Redesigning a nanobody against a bacterial DEAD/DEAH box helicase

The surface this nanobody covers on the bacterial DEAD/DEAH box helicase is a hydrophobic patch formed by a helix and neighbouring strands, edged by charged side chains and loops. Every structure here, and every gain, loss or tie, is a computational estimate rather than a measurement.

Target sequence: RAAFKSVTDGKQAAILVPTTILAFQHYKTFKDRLKDFPVTVDYVNRFKSAKEKKETLQKLSEGKIDIIVGTHGLLGKEVKFKDLGIMIID

Starting nanobody: EVQLVESGGGLVQAGGSLRLFCAASGFTVSNYDIAWLRQAPGKRREWVALILTEGIILYADSVKDRFTISRDNAKNTVSLQMNSLKPEDTAIYFCARILGPGRYLWGQGTQVTVSS

The predicted pose of the binder on its target:
Amino acid sequence: RAAFKSVTDGKQAAILVPTTILAFQHYKTFKDRLKDFPVTVDYVNRFKSAKEKKETLQKLSEGKIDIIVGTHGLLGKEVKFKDLGIMIID
Amino acid sequence: EVQLVESGGGLVQAGGSLRLFCAASGFTVSNYDIAWLRQAPGKRREWVALILTEGIILYADSVKDRFTISRDNAKNTVSLQMNSLKPEDTAIYFCARILGPGRYLWGQGTQVTVSS
């Protein structure tokens, strides 16, 4: 497992996973793990429609998502973070 | 046994700084999600900062850019650096090991008082 070298300091975190299923599973795990805290976790993978993906990426660029989980698509040019603090590559 | 002990609290003028420490015994801090929470007089306990096992750090909006959570694995501690303190930061500060939703191991807390 590899991660980029920066540690978040209250900034956005991205979790890259190799498969669509794993992305959704990690998303659900983080969402449950953090349910007592007012933090926003979301995901991007092939399970989302084009409309849903666009909405998620808009929120990400606005800083409304604290942790995003996804596949290689997170590295695409259309993906904009407001303030990315850490990217974890699993 | 399994224990969290907070320290570093005290009285400070507005605009000042304090550093809180959370010493863990009976477990390794890097294996658990650790949070700082606080409780002001007459208010509910609220979260302040969170450090996840992966190194992901999250803050409440009210303290973002003023407070810094960090983990020292060699000393088995978690600390909270609090800068630009305001009277509304006055509270008892607790560190907590998160066991799951609604399940926390708490320390006794340390009082922070910010005078104007």

Residues are numbered sequentially along each chain, not by an antibody scheme. Substitutions are always in the binder, and each step modifies the best design so far and is compared with it.

Step 1 is T53→G, removing a CDR2 threonine that hydrogen-bonds to target R33. How does predicted binding shift, if at all?

Result: It shifts downward. Glycine only grazes R33, and the missing hydroxyl probably explains the loss. The starting design stays.

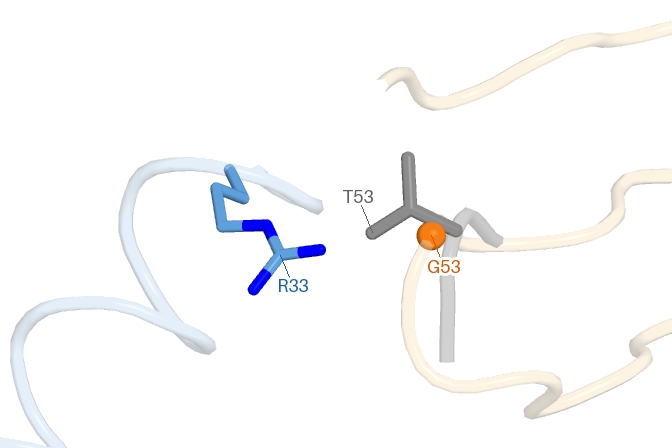
T53→G beside target R33, with the old side chain gray, the new one orange and the target blue. Here and below, any dashes link polar atoms that lie close in one sampled model; the description keeps to bonds found in a majority of the models.

Step 2 is G55→V/I57→F/P101→N. Binder G55 brushes target T8, I57 lies against D9 with backbone hydrogen bonds to T8 and G10, and P101 rests on K35. Would this variant be expected to beat the best design so far?

Result: Probably not; it falls short. V55 reaches target I86 and I88, F57 moves onto S6 and V7, and N101 only skims D32 and K35. The binder shifts, losing the T53 and E54 bonds to target R33, which may outweigh the new packing.

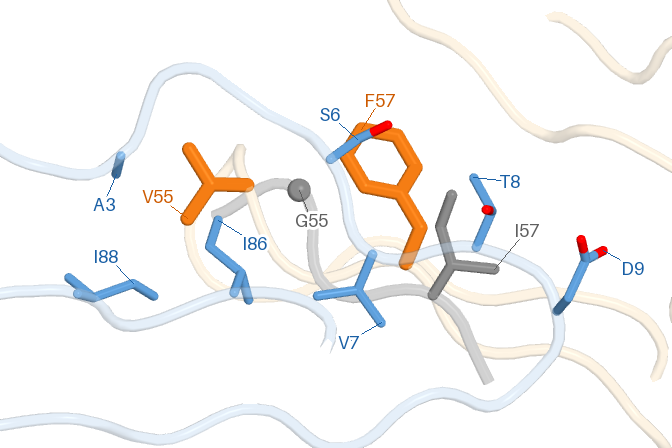
I57→F and G55→V near target S6, V7, I86 and I88.

Step 3 is E54→S/G55→R/L58→G. Besides the change at G55, this replaces E54, which lies on target F30 and I88 and forms a salt bridge with R33, and L58, which contacts V39 and D66. What does this do to the modelled strength of the complex?

Result: It weakens it greatly, leaving no reliable binding arrangement. Lost charge pairing and lost packing are both plausible causes.

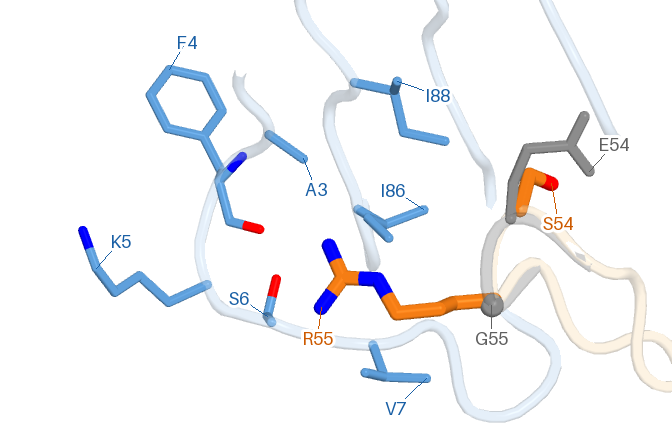
E54→S and G55→R overlaid on the earlier pose, near target F4, I86 and I88.

Step 4 is L50→V/T53→Q/E54→D. Binder L50 sits against target F37, while T53 and E54 both hold R33. How does this change predicted binding?

Result: It erodes it severely, and the binder cannot be placed with confidence. Changing the reach of two R33 partners is a likely cause, though no substitution is isolated here.

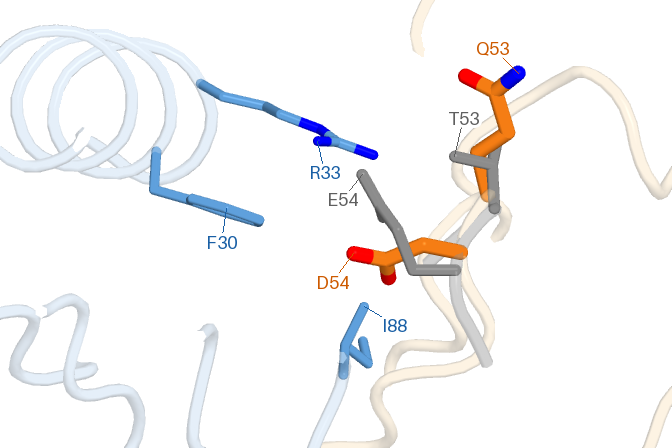
E54→D and T53→Q overlaid on the earlier pose, with target F30, R33 and I88.

Step 5 is D33→N/L50→Y/Y104→W. Binder D33, in CDR1, pairs with target R33, L50 contacts F37, and Y104 hydrogen-bonds to D36. Would this be expected to raise or lower binding?

Result: Lower it, by a lot, with no convincing complex. A charge and a hydroxyl disappear while bulk is added beside target F37, and any of these could matter.

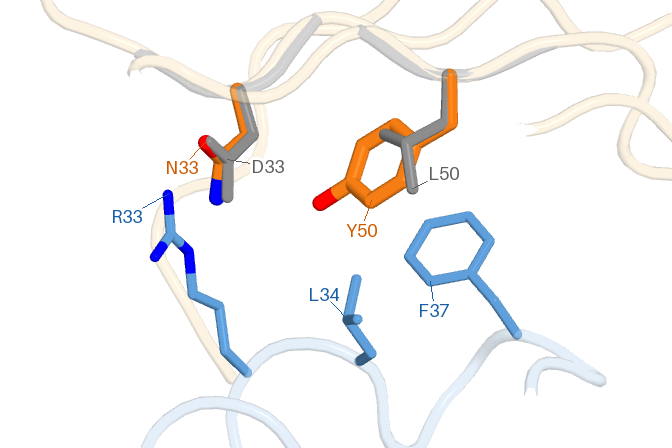
L50→Y and D33→N overlaid on the earlier pose, facing target R33, L34 and F37.

Step 6 is G100→P, at a CDR3 glycine that hardly meets target D36. How does it alter the computed interaction?

Result: The interaction is greatly diminished, and its geometry becomes uncertain. Contacts do not explain this, but the loop may need a backbone shape that glycine permits.

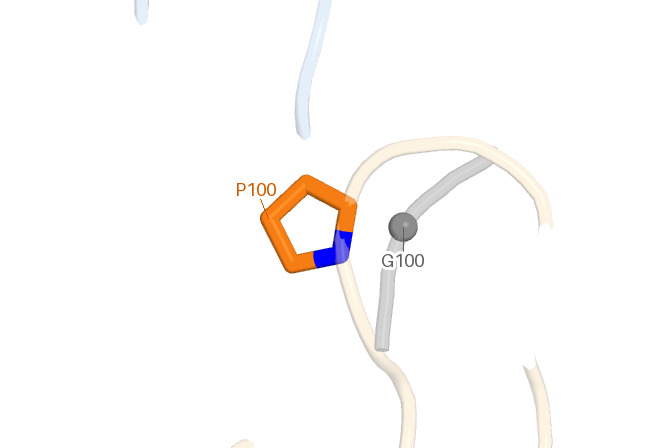
G100→P overlaid on the earlier pose, with no target residue close enough to show.

Step 7 is D33→V/L50→I/L58→I. The original residues pair with target R33, lean on F37, and contact V39 and D66, respectively. Which way, if any, does predicted binding move?

Result: Sharply downward, with no dependable placement. Valine cannot form the salt bridge, and isoleucine branches nearer the backbone than leucine, so charge or shape could be responsible.

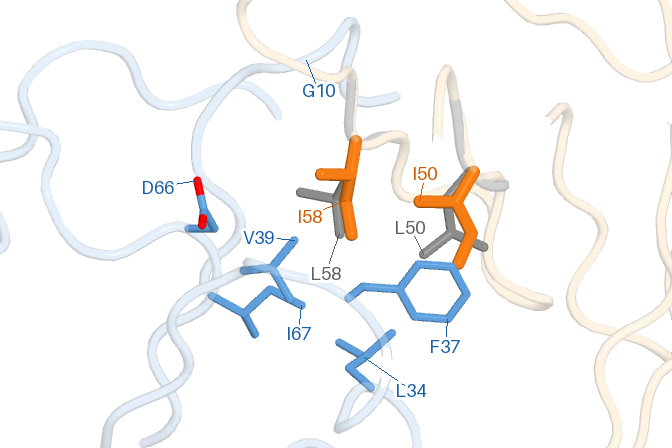
L58→I and L50→I overlaid on the earlier pose, near target F37, V39 and D66.

Step 8 is E54→Y, replacing the glutamate that spans target F30 and I88 and pairs with R33. If built, would it be expected to outdo the best design so far?

Result: Probably not; it ranks lower. Tyrosine keeps F30 and I88, adds packing on target I15 and D90, and hydrogen-bonds to H26 and D90. However, the salt bridge and binder T53's hydrogen bond both vanish, suggesting that holding R33 is worth more than these extra contacts.

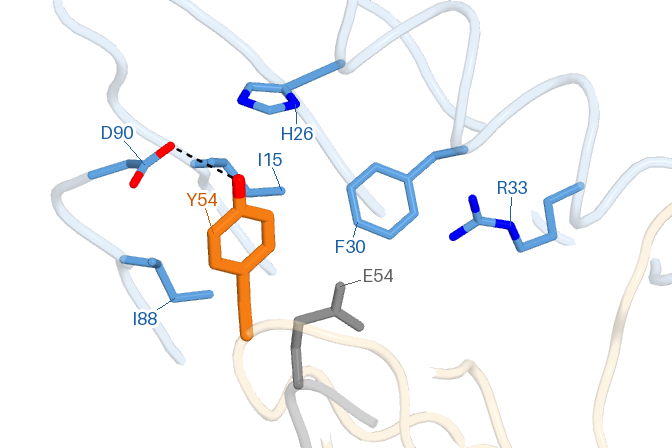
E54→Y among target I15, H26, F30, R33, I88 and D90.

Step 9 is L50→N, at the leucine against target F37. What happens to the modelled strength of the complex?

Result: It falls steeply, and no trustworthy arrangement emerges. A polar amide is probably a poor partner for this aromatic ring.

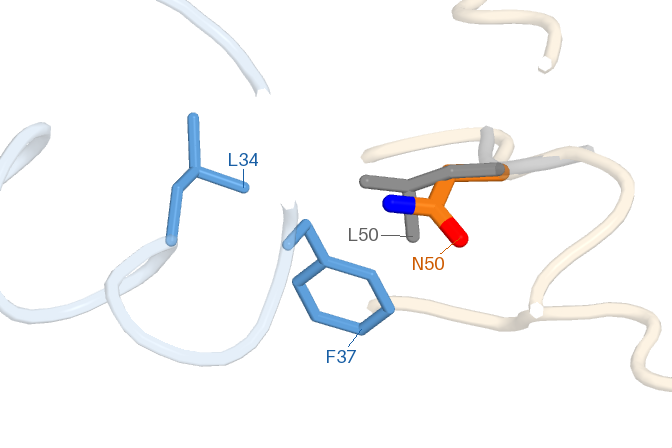
L50→N overlaid on the earlier pose, beside target L34 and F37.

Step 10 is L52→W. Binder L52 nestles against target F30 and L34 on the helix. What is the effect on predicted binding?

Result: It is badly eroded, leaving the binder's position unresolved. Tryptophan is hydrophobic too, but probably too large for this space.

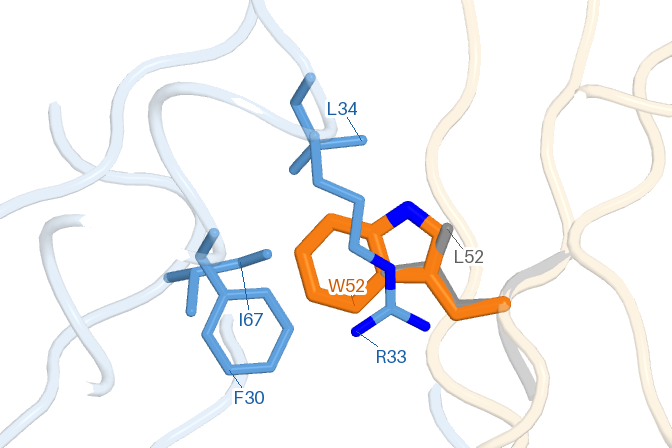
L52→W overlaid on the earlier pose, near target F30, R33, L34 and I67.

Step 11 is E54→S/I57→T/L58→Y. Binder E54 meets target F30, I88 and R33, I57 runs along T8 to G10, and L58 contacts V39 and D66. Should we expect higher or lower binding?

Result: Much lower, without a credible complex. As in step 3, both the glutamate and L58 are gone, so their effects cannot be separated.

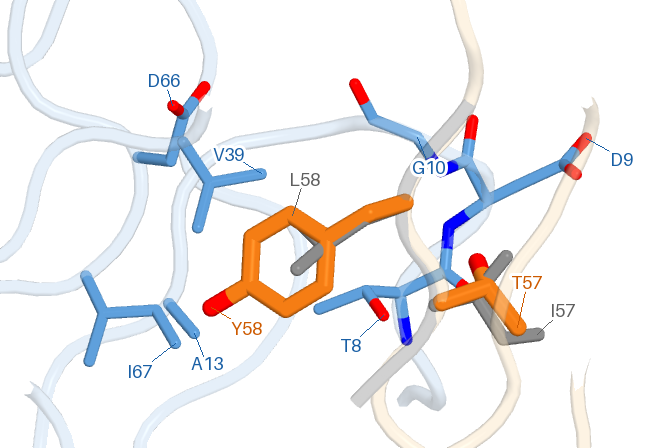
L58→Y and I57→T overlaid on the earlier pose, near target D9, G10, V39 and D66.

Step 12 is I56→L/G102→R/Y104→F. Binder I56 fits among target A13, F30, I67 and I88, while the G102 backbone and Y104 hydrogen-bond to D36. How is the computed interaction altered?

Result: It is heavily diminished, and no placement is secure. Phenylalanine lacks the hydroxyl for D36, but reshaping position 56 or losing the glycine could also contribute.

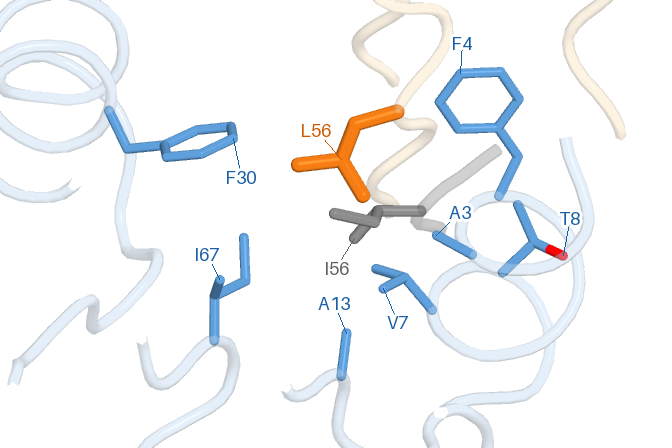
I56→L with target A13, F30 and I67 among the surrounding residues.

Step 13 is L50→V/G55→S/I98→Y. Binder L50 and I98 both contact target F37, and G55 brushes T8. Does predicted binding shift?

Result: It shifts upward, and all three substitutions are carried forward. V50 keeps its F37 contact, and S55 lightly touches target K5, V7 and I86. Y98 lies against R33, D36 and F37 and hydrogen-bonds to the R33 backbone. A ring tipped with a hydroxyl plausibly suits this partly polar edge, although the gain belongs to the three together.

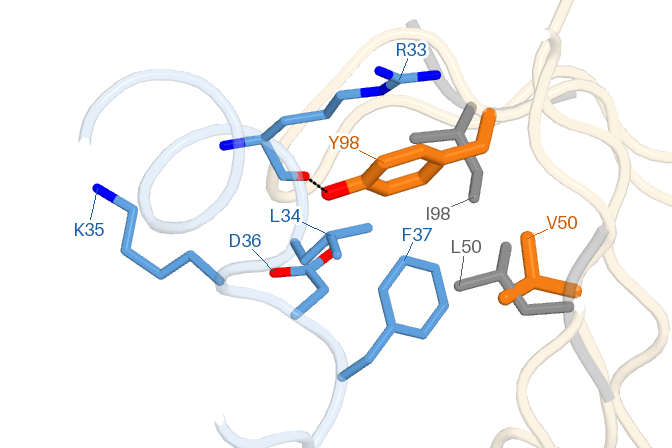
I98→Y and L50→V beside target R33 through F37.

Step 14 is I57→Q. In the updated design, I57 only skims target V7, D9, G10 and K11. Is this variant expected to beat the best design so far?

Result: Most likely, yes, and Q57 is kept. It barely reaches target K11, so its own contacts explain little. Elsewhere, binder L58 gains target L34, Y59 trades D9 and G10 for K11, and framework K64 forms a salt bridge with D66. The benefit may come from this resettling.

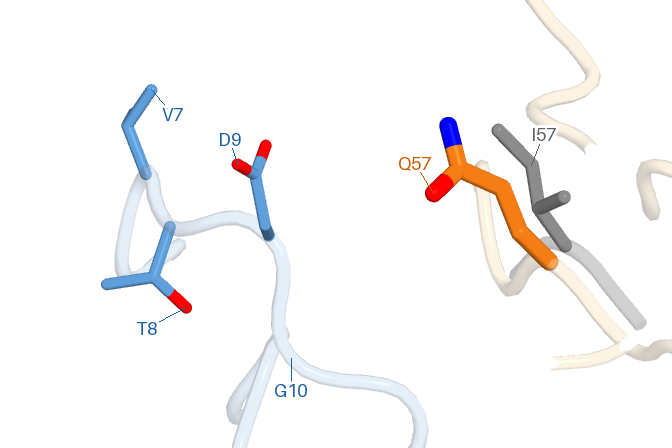
I57→Q near target V7, T8, D9 and G10.

Step 15 is S55→V, at a serine now just grazing target I86. What does it do to the modelled strength of the complex?

Result: Nothing notable, so S55 stays. Valine makes the same marginal contact, suggesting that little depends on this side chain.

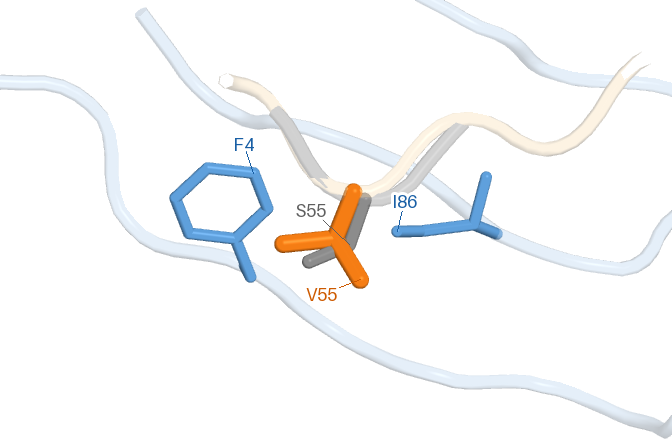
S55→V near target F4 and I86.

Step 16 is I56→Y. Binder I56 now sits among target A13, I67 and I88. How does predicted binding change?

Result: It drops drastically, and no believable complex remains. This hydrophobic hollow between strands probably cannot take a large ring with a polar tip.

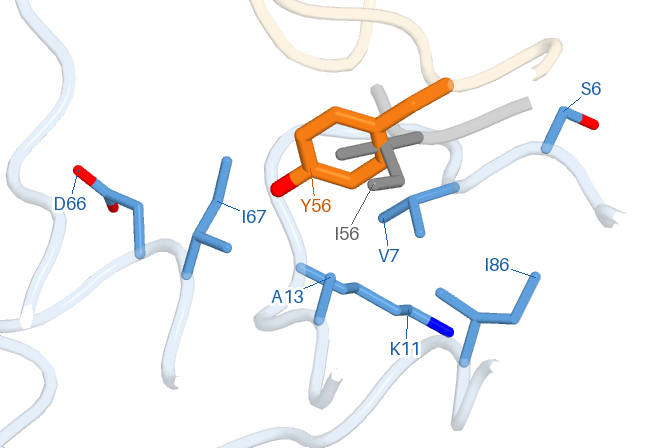
I56→Y near target A13, I67 and I86.

Step 17 is E54→D alone, at the glutamate still touching target F30 and I88 and paired with R33. Would binding be expected to rise or fall?

Result: Fall, and far, with no well-defined placement. Aspartate keeps the charge but is one carbon shorter, so reach appears to matter as well. This may also account for step 4.

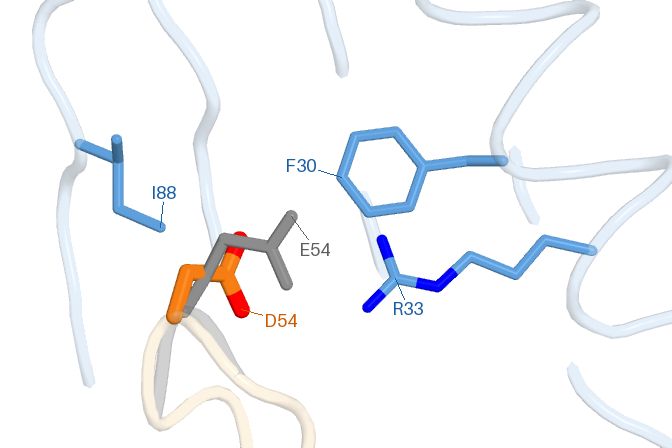
E54→D overlaid on the earlier pose, with target F30, R33 and I88.

Step 18 is G100→R, at the glycine that scarcely contacts the acidic target D36. What becomes of the computed interaction?

Result: It is greatly diminished, and the binder has no clear position. Two very different replacements now fare poorly here, which points to a loop that needs glycine.

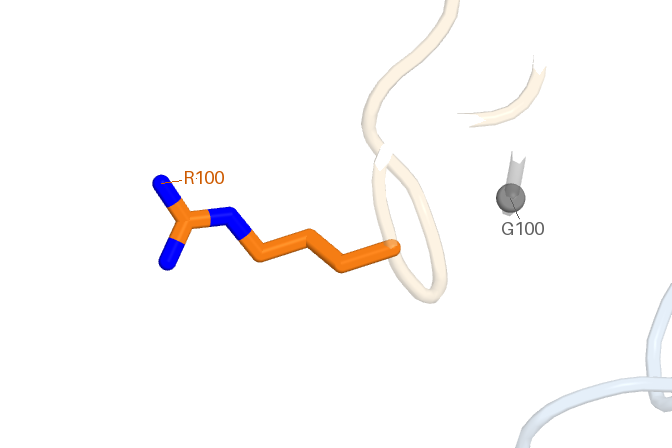
G100→R, with no target residue near enough to draw.

The overall best is the design from step 14, carrying L50→V/G55→S/I57→Q/I98→Y. It is predicted to bind far better than the start, with moderate confidence in the modelled interface.

Final nanobody: EVQLVESGGGLVQAGGSLRLFCAASGFTVSNYDIAWLRQAPGKRREWVAVILTESIQLYADSVKDRFTISRDNAKNTVSLQMNSLKPEDTAIYFCARYLGPGRYLWGQGTQVTVSS

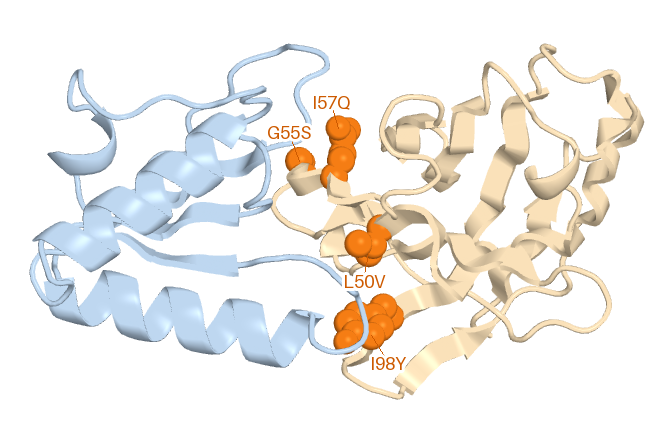
The whole final complex, with the target pale blue, the binder pale orange and the changed side chains as orange spheres.

For this target, the predictions favor surrounding its R33 with binder D33, a hydroxyl at 53 and a full-length glutamate at 54. They favor aliphatic side chains on the hydrophobic patch: V50 against target F37, L52 against L34, I56 among A13, I67 and I88, and L58 against L34, V39 and I67. Along the target loop, binder W47 covers F37 to V39, while Y98, the G102 backbone and Y104 engage the region around D36. At the rim, glutamine is preferred to isoleucine at binder 57, and position 55 accepts serine or valine.

The predictions argue against large aromatics at binder 52 or 56, asparagine at 50, glycine at 53, shortening or neutralizing E54, and replacing G100, however little it touches the target.